Shaping a minibinder against a phage-associated CII-like protein

The target is a phage-associated CII-like protein from Lactobacillaceae: MSDEGKVISFINMKGGVGKTTLTKEIGYHLATVKNLKVLLVDVDPQINLTQSVFRKFGFAPSESIAHSMEKSEETGSYRNIKVTKASIQNILNGNISNQNPTSDYTKAIVDIPNTNLSIIPDEFGLDFTNRNLNGGQLENGLYNFIYKNNLKNKFDYILIDCPPTYSSYTISALKPSDYYIIPVRPEAYSILGVNMLEEVIKQIKNENEVYFRDRSLRNLGIILSGVKENARKGIENLIEDIVSSSVLKDNNIEIFKNRFLYNPSLQSNMAYFITDGRAEKISKPNLNDLTNELLSRIKHMEGEKNE

The starting design is a helical minibinder of 64 residues: TFREFFNMMFRYQNALDDAAERGDDEDVAEIEDEFFDALDEYARNHPEIADLARSTIEFLRARR

Co-folded model of the target and the binder:
């Protein structure tokens, strides 16, 4: 692995494909089991990543929400909710100068106590107000923040949860990224979605050539998600349609050997993390194998750069 | 224009997957017809994306 950290975007323009769940679960596994420094970045205005992390670790964006969380059974027995105003919106709206590293850090980043995990959270509902910002400023802010604050020297991995739309937020996530991963739920039209996403990424690269001149944005592959360990024949047929598609060959896309297996606890409890689950006889080994495969693919692709 | 085109594409892809998951073959066919009409209109009205729109039509028809 190189000495600098890697930025990885999780991207699909279809919702409900396990994008946010993969981002948080892989990130937390890297930060705990692998003992690596991990920064999660929530770029999705729906804030699902932020909600999951905040509820797990006891953070809230206001005293009012903190009070509500302390009374909610969804957070379990968590006490002493910490209020933070750190937000990606401070990056995107120009509230961060990139000239005062300590102050700029705390305006955007929450360090999770006693862990190697940190997060740049987002704020629900502010997407509407940010529509009045210059699109170029919105699109460049995250890159400038990561570069000027040397975050690739502070974190081994920066994992970005992208929104499920083609927007300035999507471009903002891809500009700093070294790699992207495409979570895919096996469905009748999934391969059309993959094909269209590759065309979107081509367009973004062409329109932003200066950001990709010295650092290519590479596809790490497809992770098949939402699949049971023993998938039905109908689902396996959908997977075969994806695997055999010329779209993969034409775009040099590989599929991860390890699928991200269905786990109902992930859908019923946003504070649930597989790594801390007690009786996870299937999901813990699955996440470990998937994360090892991700690290192996990165190591391989970094080795190709030296050739 | 590319952004609008691709967001339209993803909306139709999402609608098609939702209808197919429900097993609603009539809805799938209706959505595909609307999608073909939208792709054809983009191909006629936007020369810069016409080839991509037409190749998408061909991709969808090959699935039938």
């Amino acid at each position: 692995m190189s000495d600098e950290g890697k930025v990885i975007s999780f991207i699909n323009m279809k919702g409900g494909v396990g994008k946010t769940t993969l981002t948080k679960e892989i990130g937390y596994h890297l930060a705990t089991v692998k003992n690596l420094k991990v920064l999660l970045v929530d770029v999705d205005p729906q804030i699902n990543l932020t909600q999951s992390v905040f509820r797990k670790f006891g953070f809230a964006p206001s005293e009012s929400i903190a009070h509500s969380m302390e009374k909610s059974e969804e957070t379990g027995s968590y006490r002493n909710i910490k209020v933070t105003k750190a937000s990606i919106q401070n990056i995107l709206n120009g509230n961060i100068s990139n000239q005062n590293p300590t102050s700029d850090y705390t305006k955007a980043i929450v360090d999770i106590p006693n862990t190697n995990l940190s997060i740049i959270p987002d704020e629900f509902g502010l997407d509407f107000t940010n529509r009045n910002l210059n699109g170029g400023q919105l699109e460049n802010g995250l890159y400038n923040f990561i570069y000027k604050n040397n975050l690739k020297n502070k974190f081994d991995y920066i994992l970005i949860d992208c929104p499920p739309t083609y927007s300035s937020y999507t471009i903002s996530a891809l500009k700093p990224s070294d790699y992207y991963i495409i979570p895919v739920r096996p469905e009748a039209y999934s391969i059309l979605g993959v094909n269209m996403l590759e065309e979107v990424i081509k367009q973004i690269k062409n329109e932003n050539e200066v950001y990709f001149r010295d650092r290519s944005l590479r596809n790490l592959g497809i992770i098949l998600s939402g699949v049971k360990e023993n998938a039905r024949k109908g689902i396996e047929n959908l997977i075969e349609d994806i695997v055999s598609s010329s779209v993969l060959k034409d775009n040099n896309i590989e599929i991860f050997k390890n699928r991200f297996l269905y786990n109902p606890s992930l859908q019923s409890n946003m504070a649930y993390f597989i790594t801390d689950g007690r009786a996870e006889k299937i999901s813990k080994p699955n996440l470990n194998d998937l994360t090892n495969e991700l690290l192996s693919r990165i190591k391989h692709m970094e080795g190709e750069k030296n050739e | 224009t590319f952004r609008e085109f691709f967001n339209m594409m993803f909306r139709y892809q999402n609608a098609l997957d939702d209808a197919a998951e429900r097993g609603d073959d009539e809805d799938v066919a209706e959505i595909e017809d609307e999608f073909f009409d939208a792709l054809d209109e983009y191909a006629r009205n936007h020369p810069e994306i016409a080839d991509l729109a037409r190749s998408t039509i061909e991709f969808l028809r090959a699935r039938r």

The site on the target combines a nonpolar helical surface, including L192, M196 and V200, with loops bearing M13, K14, Y166, A188 and Y189. The binder lays its first helix across this site and adds contacts from its second and third. Every structure and binding verdict here is a computed prediction, not a measurement. Each mutant is made from the best design so far, called the current lead, and compared with it.

The first mutant carries L60Y, and its predicted affinity worsens sharply. In helix 3, L60 rests against target Y189. Tyrosine adds a hydrogen bond to that residue and reaches target L192, but binder F59 and R63 rearrange their packing. The larger ring may cost its neighbors more than it contributes itself.

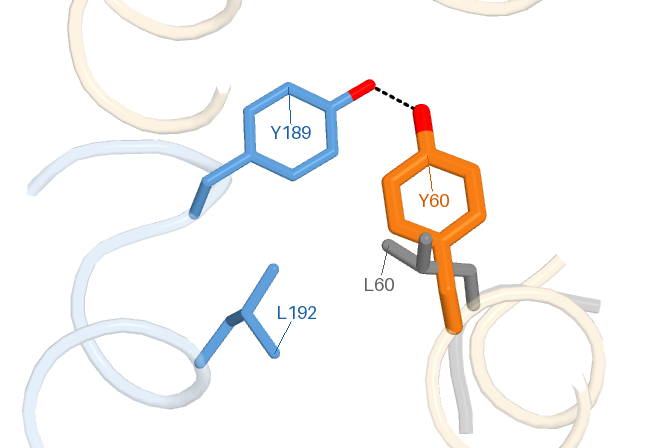
L60Y beside target Y189 and L192, with the old side chain gray, the new one orange and target residues blue. In every panel, a dashed line is a polar contact in that particular model; the text goes by what most predictions agree on, which may be fewer bonds.

For R3A, F10E and D18N together, the computed verdict is strongly detrimental. In helix 1 of the current lead, R3 and D18 form salt bridges with target E139 and K14, respectively, while F10 lies against target M13, M196 and V200. The mutant cannot be placed reliably on the target. Removing ion pairs and putting a charge in a nonpolar patch could both hurt, but their effects cannot be separated.

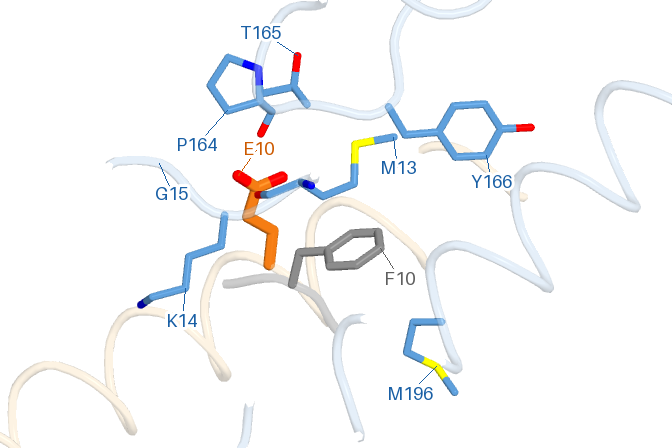
F10E, overlaid on the earlier design's pose, near target M13, Y166 and M196.

F10L alone is predicted to be strongly affinity-reducing. Leucine still touches target M13 but no longer reaches M196 or V200, and binder N7 loses its hydrogen bond to the backbone of target Y166. Hydrophobicity alone seems insufficient here: the position appears to need the reach and broad face of the phenyl ring.

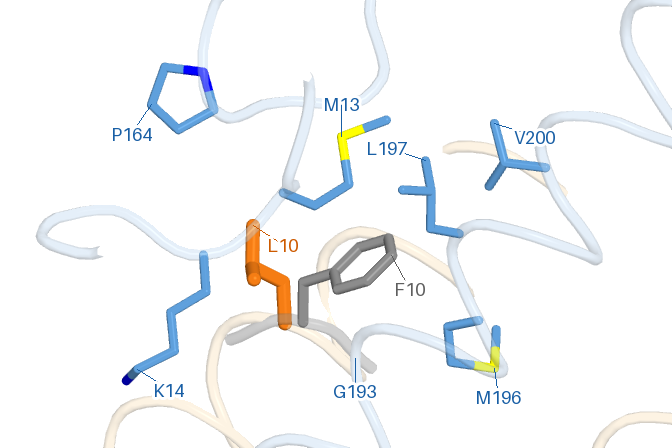
F10L among target M13, M196, L197 and V200.

The Q13K mutant's affinity is expected to rise above that of the current lead. In helix 1, glutamine hydrogen-bonds to the backbone of target Y189 and lies along Y189, L192 and G193. Lysine gives up the bond, keeps the packing and extends it to target M196, while binder N14 gains a hydrogen bond to the backbone of target M13. Lysine's long hydrocarbon stem may suit this largely nonpolar surface. Q13K is carried forward.

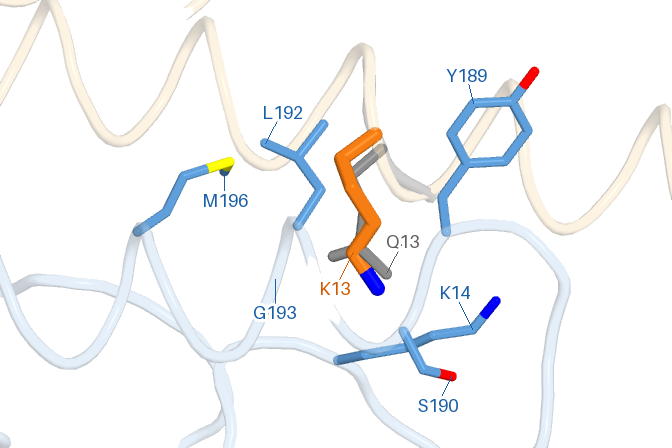
Q13K beside target Y189, L192, G193 and M196.

In the modeled complex, the mutant with R3F, N14M and A20E binds far less favorably than the current lead. All three lie in helix 1. F3 stays against target Y166 but lacks arginine's salt bridge to E139 and hydrogen bond to S168. Binder M14 loses the backbone bond to target M13 and finds no stable partner. E20 sits more firmly against target A188 and Y189 than alanine does, apparently too little to offset the missing polar contacts.

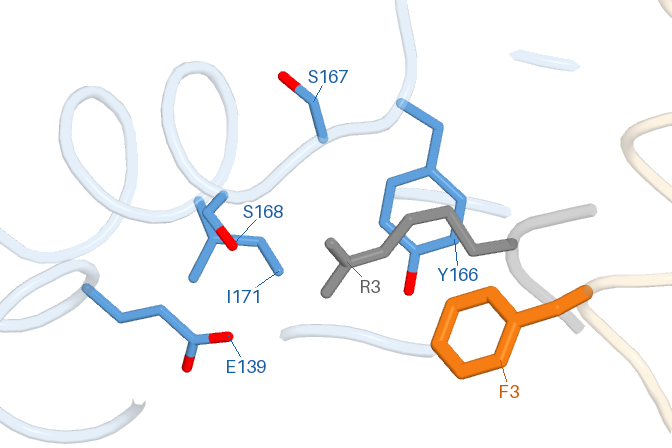
R3F near target E139, Y166 and S168.

With F2M and D17N, predicted affinity worsens. Near the start of helix 1, methionine keeps the contact with target Q203 but loses that with Y166. Farther along, N17 preserves the backbone bonds to target A188 and Y189 and turns a like-charge approach to target E187 into a hydrogen bond. That looks helpful locally, but neither replacement is tested alone, so the cause of the decline stays open.

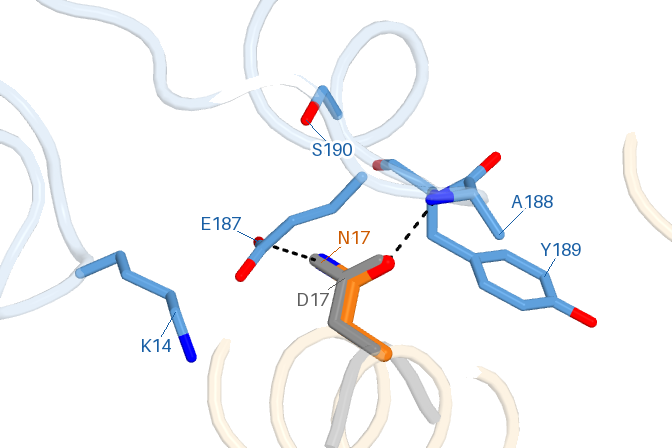
D17N beside target K14, E187, A188 and Y189.

The computed verdict on F2L, F10Y and A20F is detrimental. L2 loses touch with target Y166, while F20 settles against target A188. Y10 gains hydrogen bonds to the backbone of target G193 and L197 but gives up packing against L197 and V200. Taking a hydroxyl out of water has a cost that these bonds may not repay, although the other replacements could also be responsible.

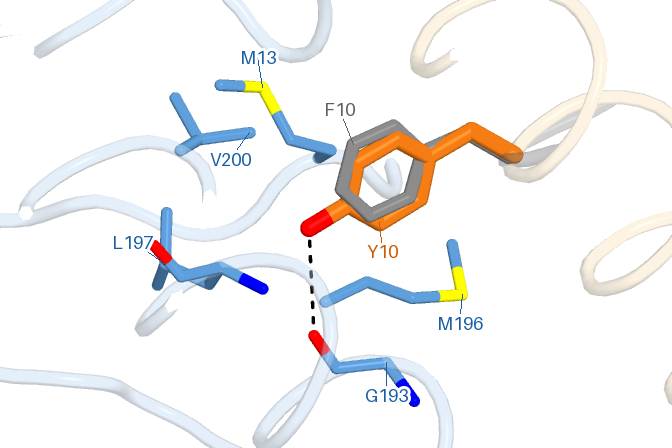
F10Y among target M13, G193, M196, L197 and V200.

E32Q is predicted to be roughly affinity-neutral. From helix 2, either side chain hydrogen-bonds to target Y189, although binder R63 loses its packing against that ring in the mutant. The negative charge at position 32 thus seems dispensable. The current lead is retained.

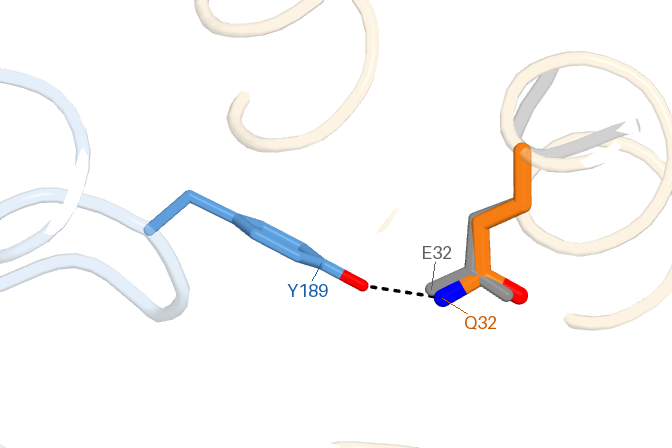
E32Q beside target Y189.

With F10Y and R63V, affinity is expected to sink below that of the current lead. Y10 again trades packing against target L197 and V200 for backbone hydrogen bonds. In helix 3, the short valine loses arginine's bond to the backbone of target A188 and only grazes Y189. Both mutants containing Y10 fall behind, which suggests a preference for phenylalanine without isolating it.

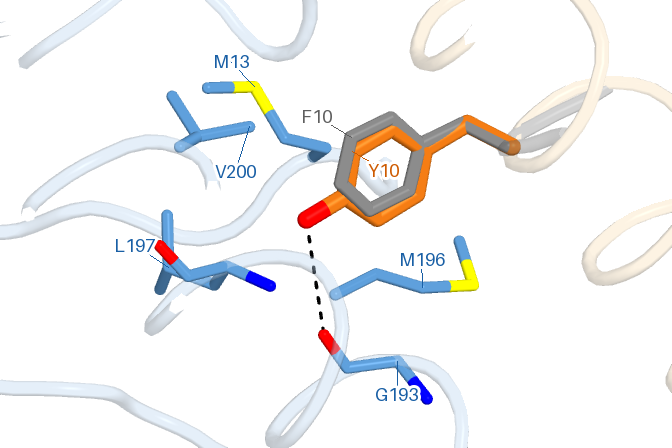
F10Y with target M13, G193, M196, L197 and V200 around it.

In the modeled complex, the mutant with L52I and F59Y binds more favorably than the current lead. Both lie in helix 3. I52 largely withdraws from target E199, Y59 keeps phenylalanine's contacts with target I191 and L192, and binder F2 now reaches target V200. These small shifts do not clearly explain the gain or show which replacement supplies it. Both join Q13K in the current lead.

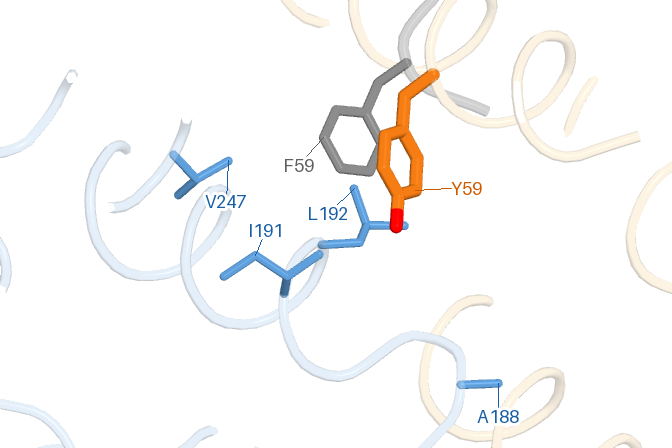
F59Y near target A188, I191, L192 and V247.

With E48Q, predicted affinity is about maintained. Neither glutamate nor glutamine at this helix 3 position makes lasting contact with the target, which fits the lack of effect. Binder F2 slips away from target V200 at little apparent cost. The replacement is not kept.

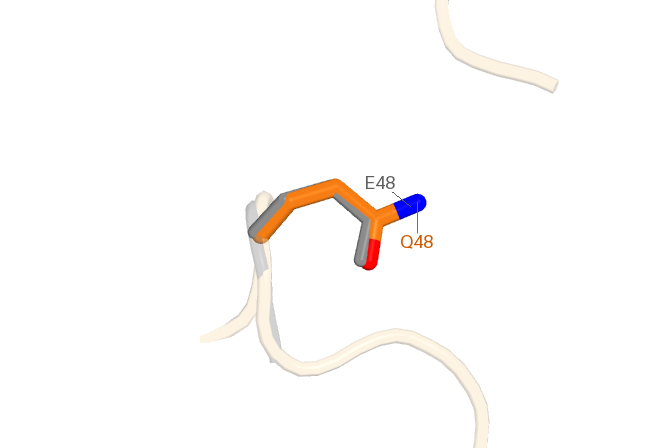
E48Q, with no target residue close enough to be drawn.

For R3L, K13H and A20L, the computed verdict is strongly detrimental. L3 touches target Y166 but cannot make arginine's polar links to E139 and S168. H13 retains lysine's packing and adds backbone bonds to target Y189 and G193. L20 leans on target Y189, while binder D17 loses its backbone bond to target A188. The losses at positions 3 and 17 plausibly outweigh the gains, though no single replacement can be blamed.

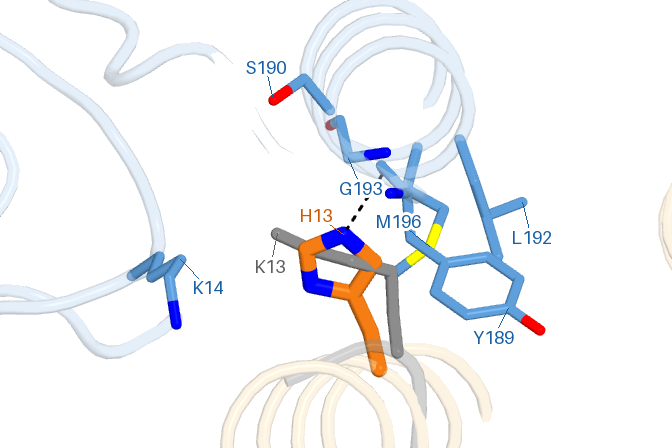
K13H beside target Y189, L192, G193 and M196.

N14L is predicted to be affinity-reducing. Leucine remains against target K14 but has no side-chain amide to bond with the backbone of target M13. Binder F10, K13 and D17 also lose some packing. Methionine at this position loses the same bond, suggesting that asparagine helps seat helix 1 against the loop.

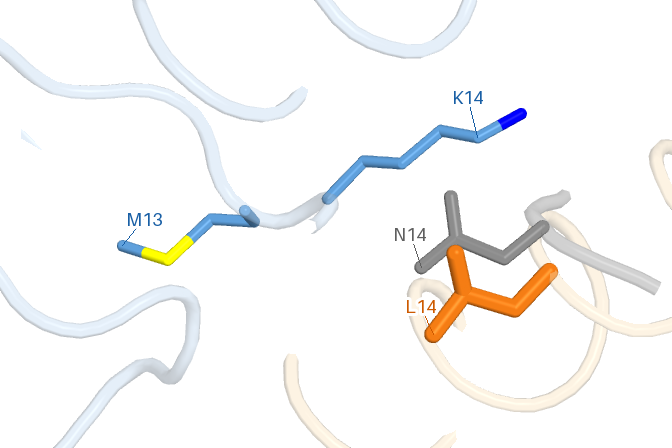
N14L beside target M13 and K14.

The affinity of the mutant with R3K and F6T is expected to fall below that of the current lead. K3 keeps the positive charge yet makes neither the salt bridge to target E139 nor the bond to S168, so the shape of arginine's guanidinium group may matter. One helical turn away, the smaller T6 still touches target Y166, M196 and V200 but loses E199. Either replacement could account for the decline.

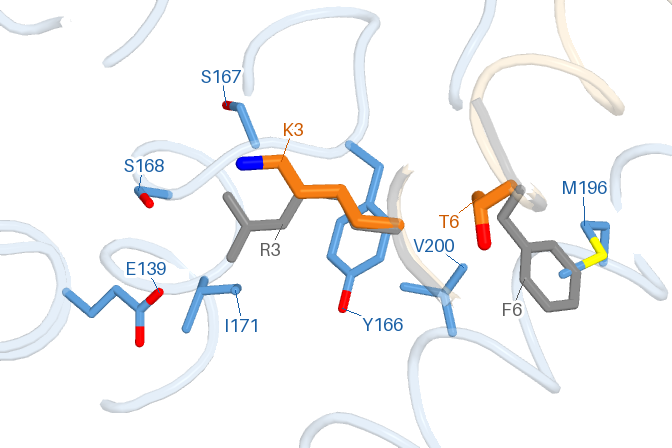
F6T and R3K near target E139, Y166, S168, M196 and V200.

In the modeled complex, the mutant with M9A, F36I and T56I binds more favorably than the current lead. In helix 3, T56 only brushes target L192, whereas isoleucine fits against both L192 and M196. A9 in helix 1 keeps methionine's contact with target M196, and position 36 in helix 2 has no lasting target contact in either form. Better coverage of the nonpolar surface is a reasonable explanation, but the gain belongs to the set, and all three are kept.

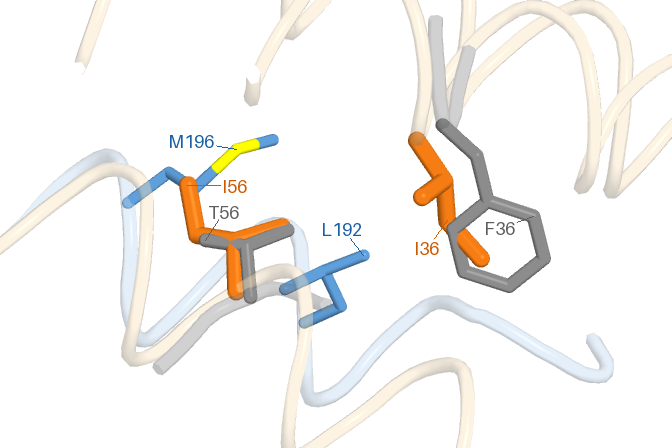
T56I and F36I, shown with target L192 and M196.

The best design overall combines M9A, Q13K, F36I, L52I, T56I and F59Y, and is predicted to bind far better than the start: TFREFFNMAFRYKNALDDAAERGDDEDVAEIEDEFIDALDEYARNHPEIADIARSIIEYLRARR

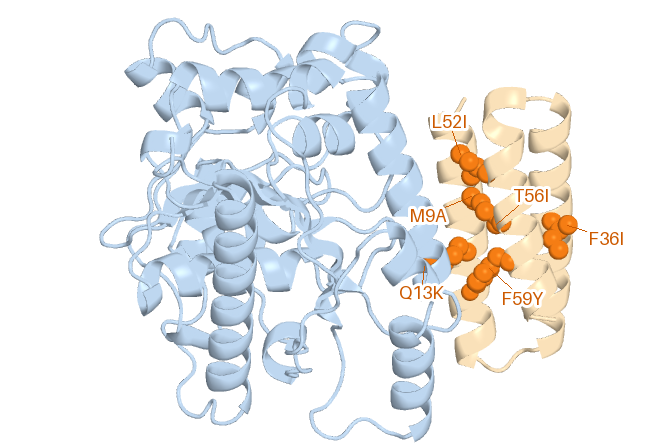
The final complex, with the target pale blue, the binder pale orange and side chains that differ from the start as orange spheres.

Against this target, the predictions favor a nonpolar center bordered by specific polar contacts, mostly from binder helix 1. At the center, they prefer phenylalanine at position 10 and lysine at 13, with F6 alongside, covering the surface around target M196. From helix 3, a nonpolar I56 and an aromatic Y59 cover target L192, though each is supported only as part of a group of replacements.

Around that center, the favored designs keep binder R3 for target E139 and S168, binder N14 for the backbone of target M13, and binder D17 and R63 for the target loop at A188 and Y189. Positions 32 and 48 tolerate glutamine in place of glutamate. The predictions argue most directly against leucine at 10 or 14 and tyrosine at 60 and, from combined replacements, against giving up R3 or placing a polar group at 10.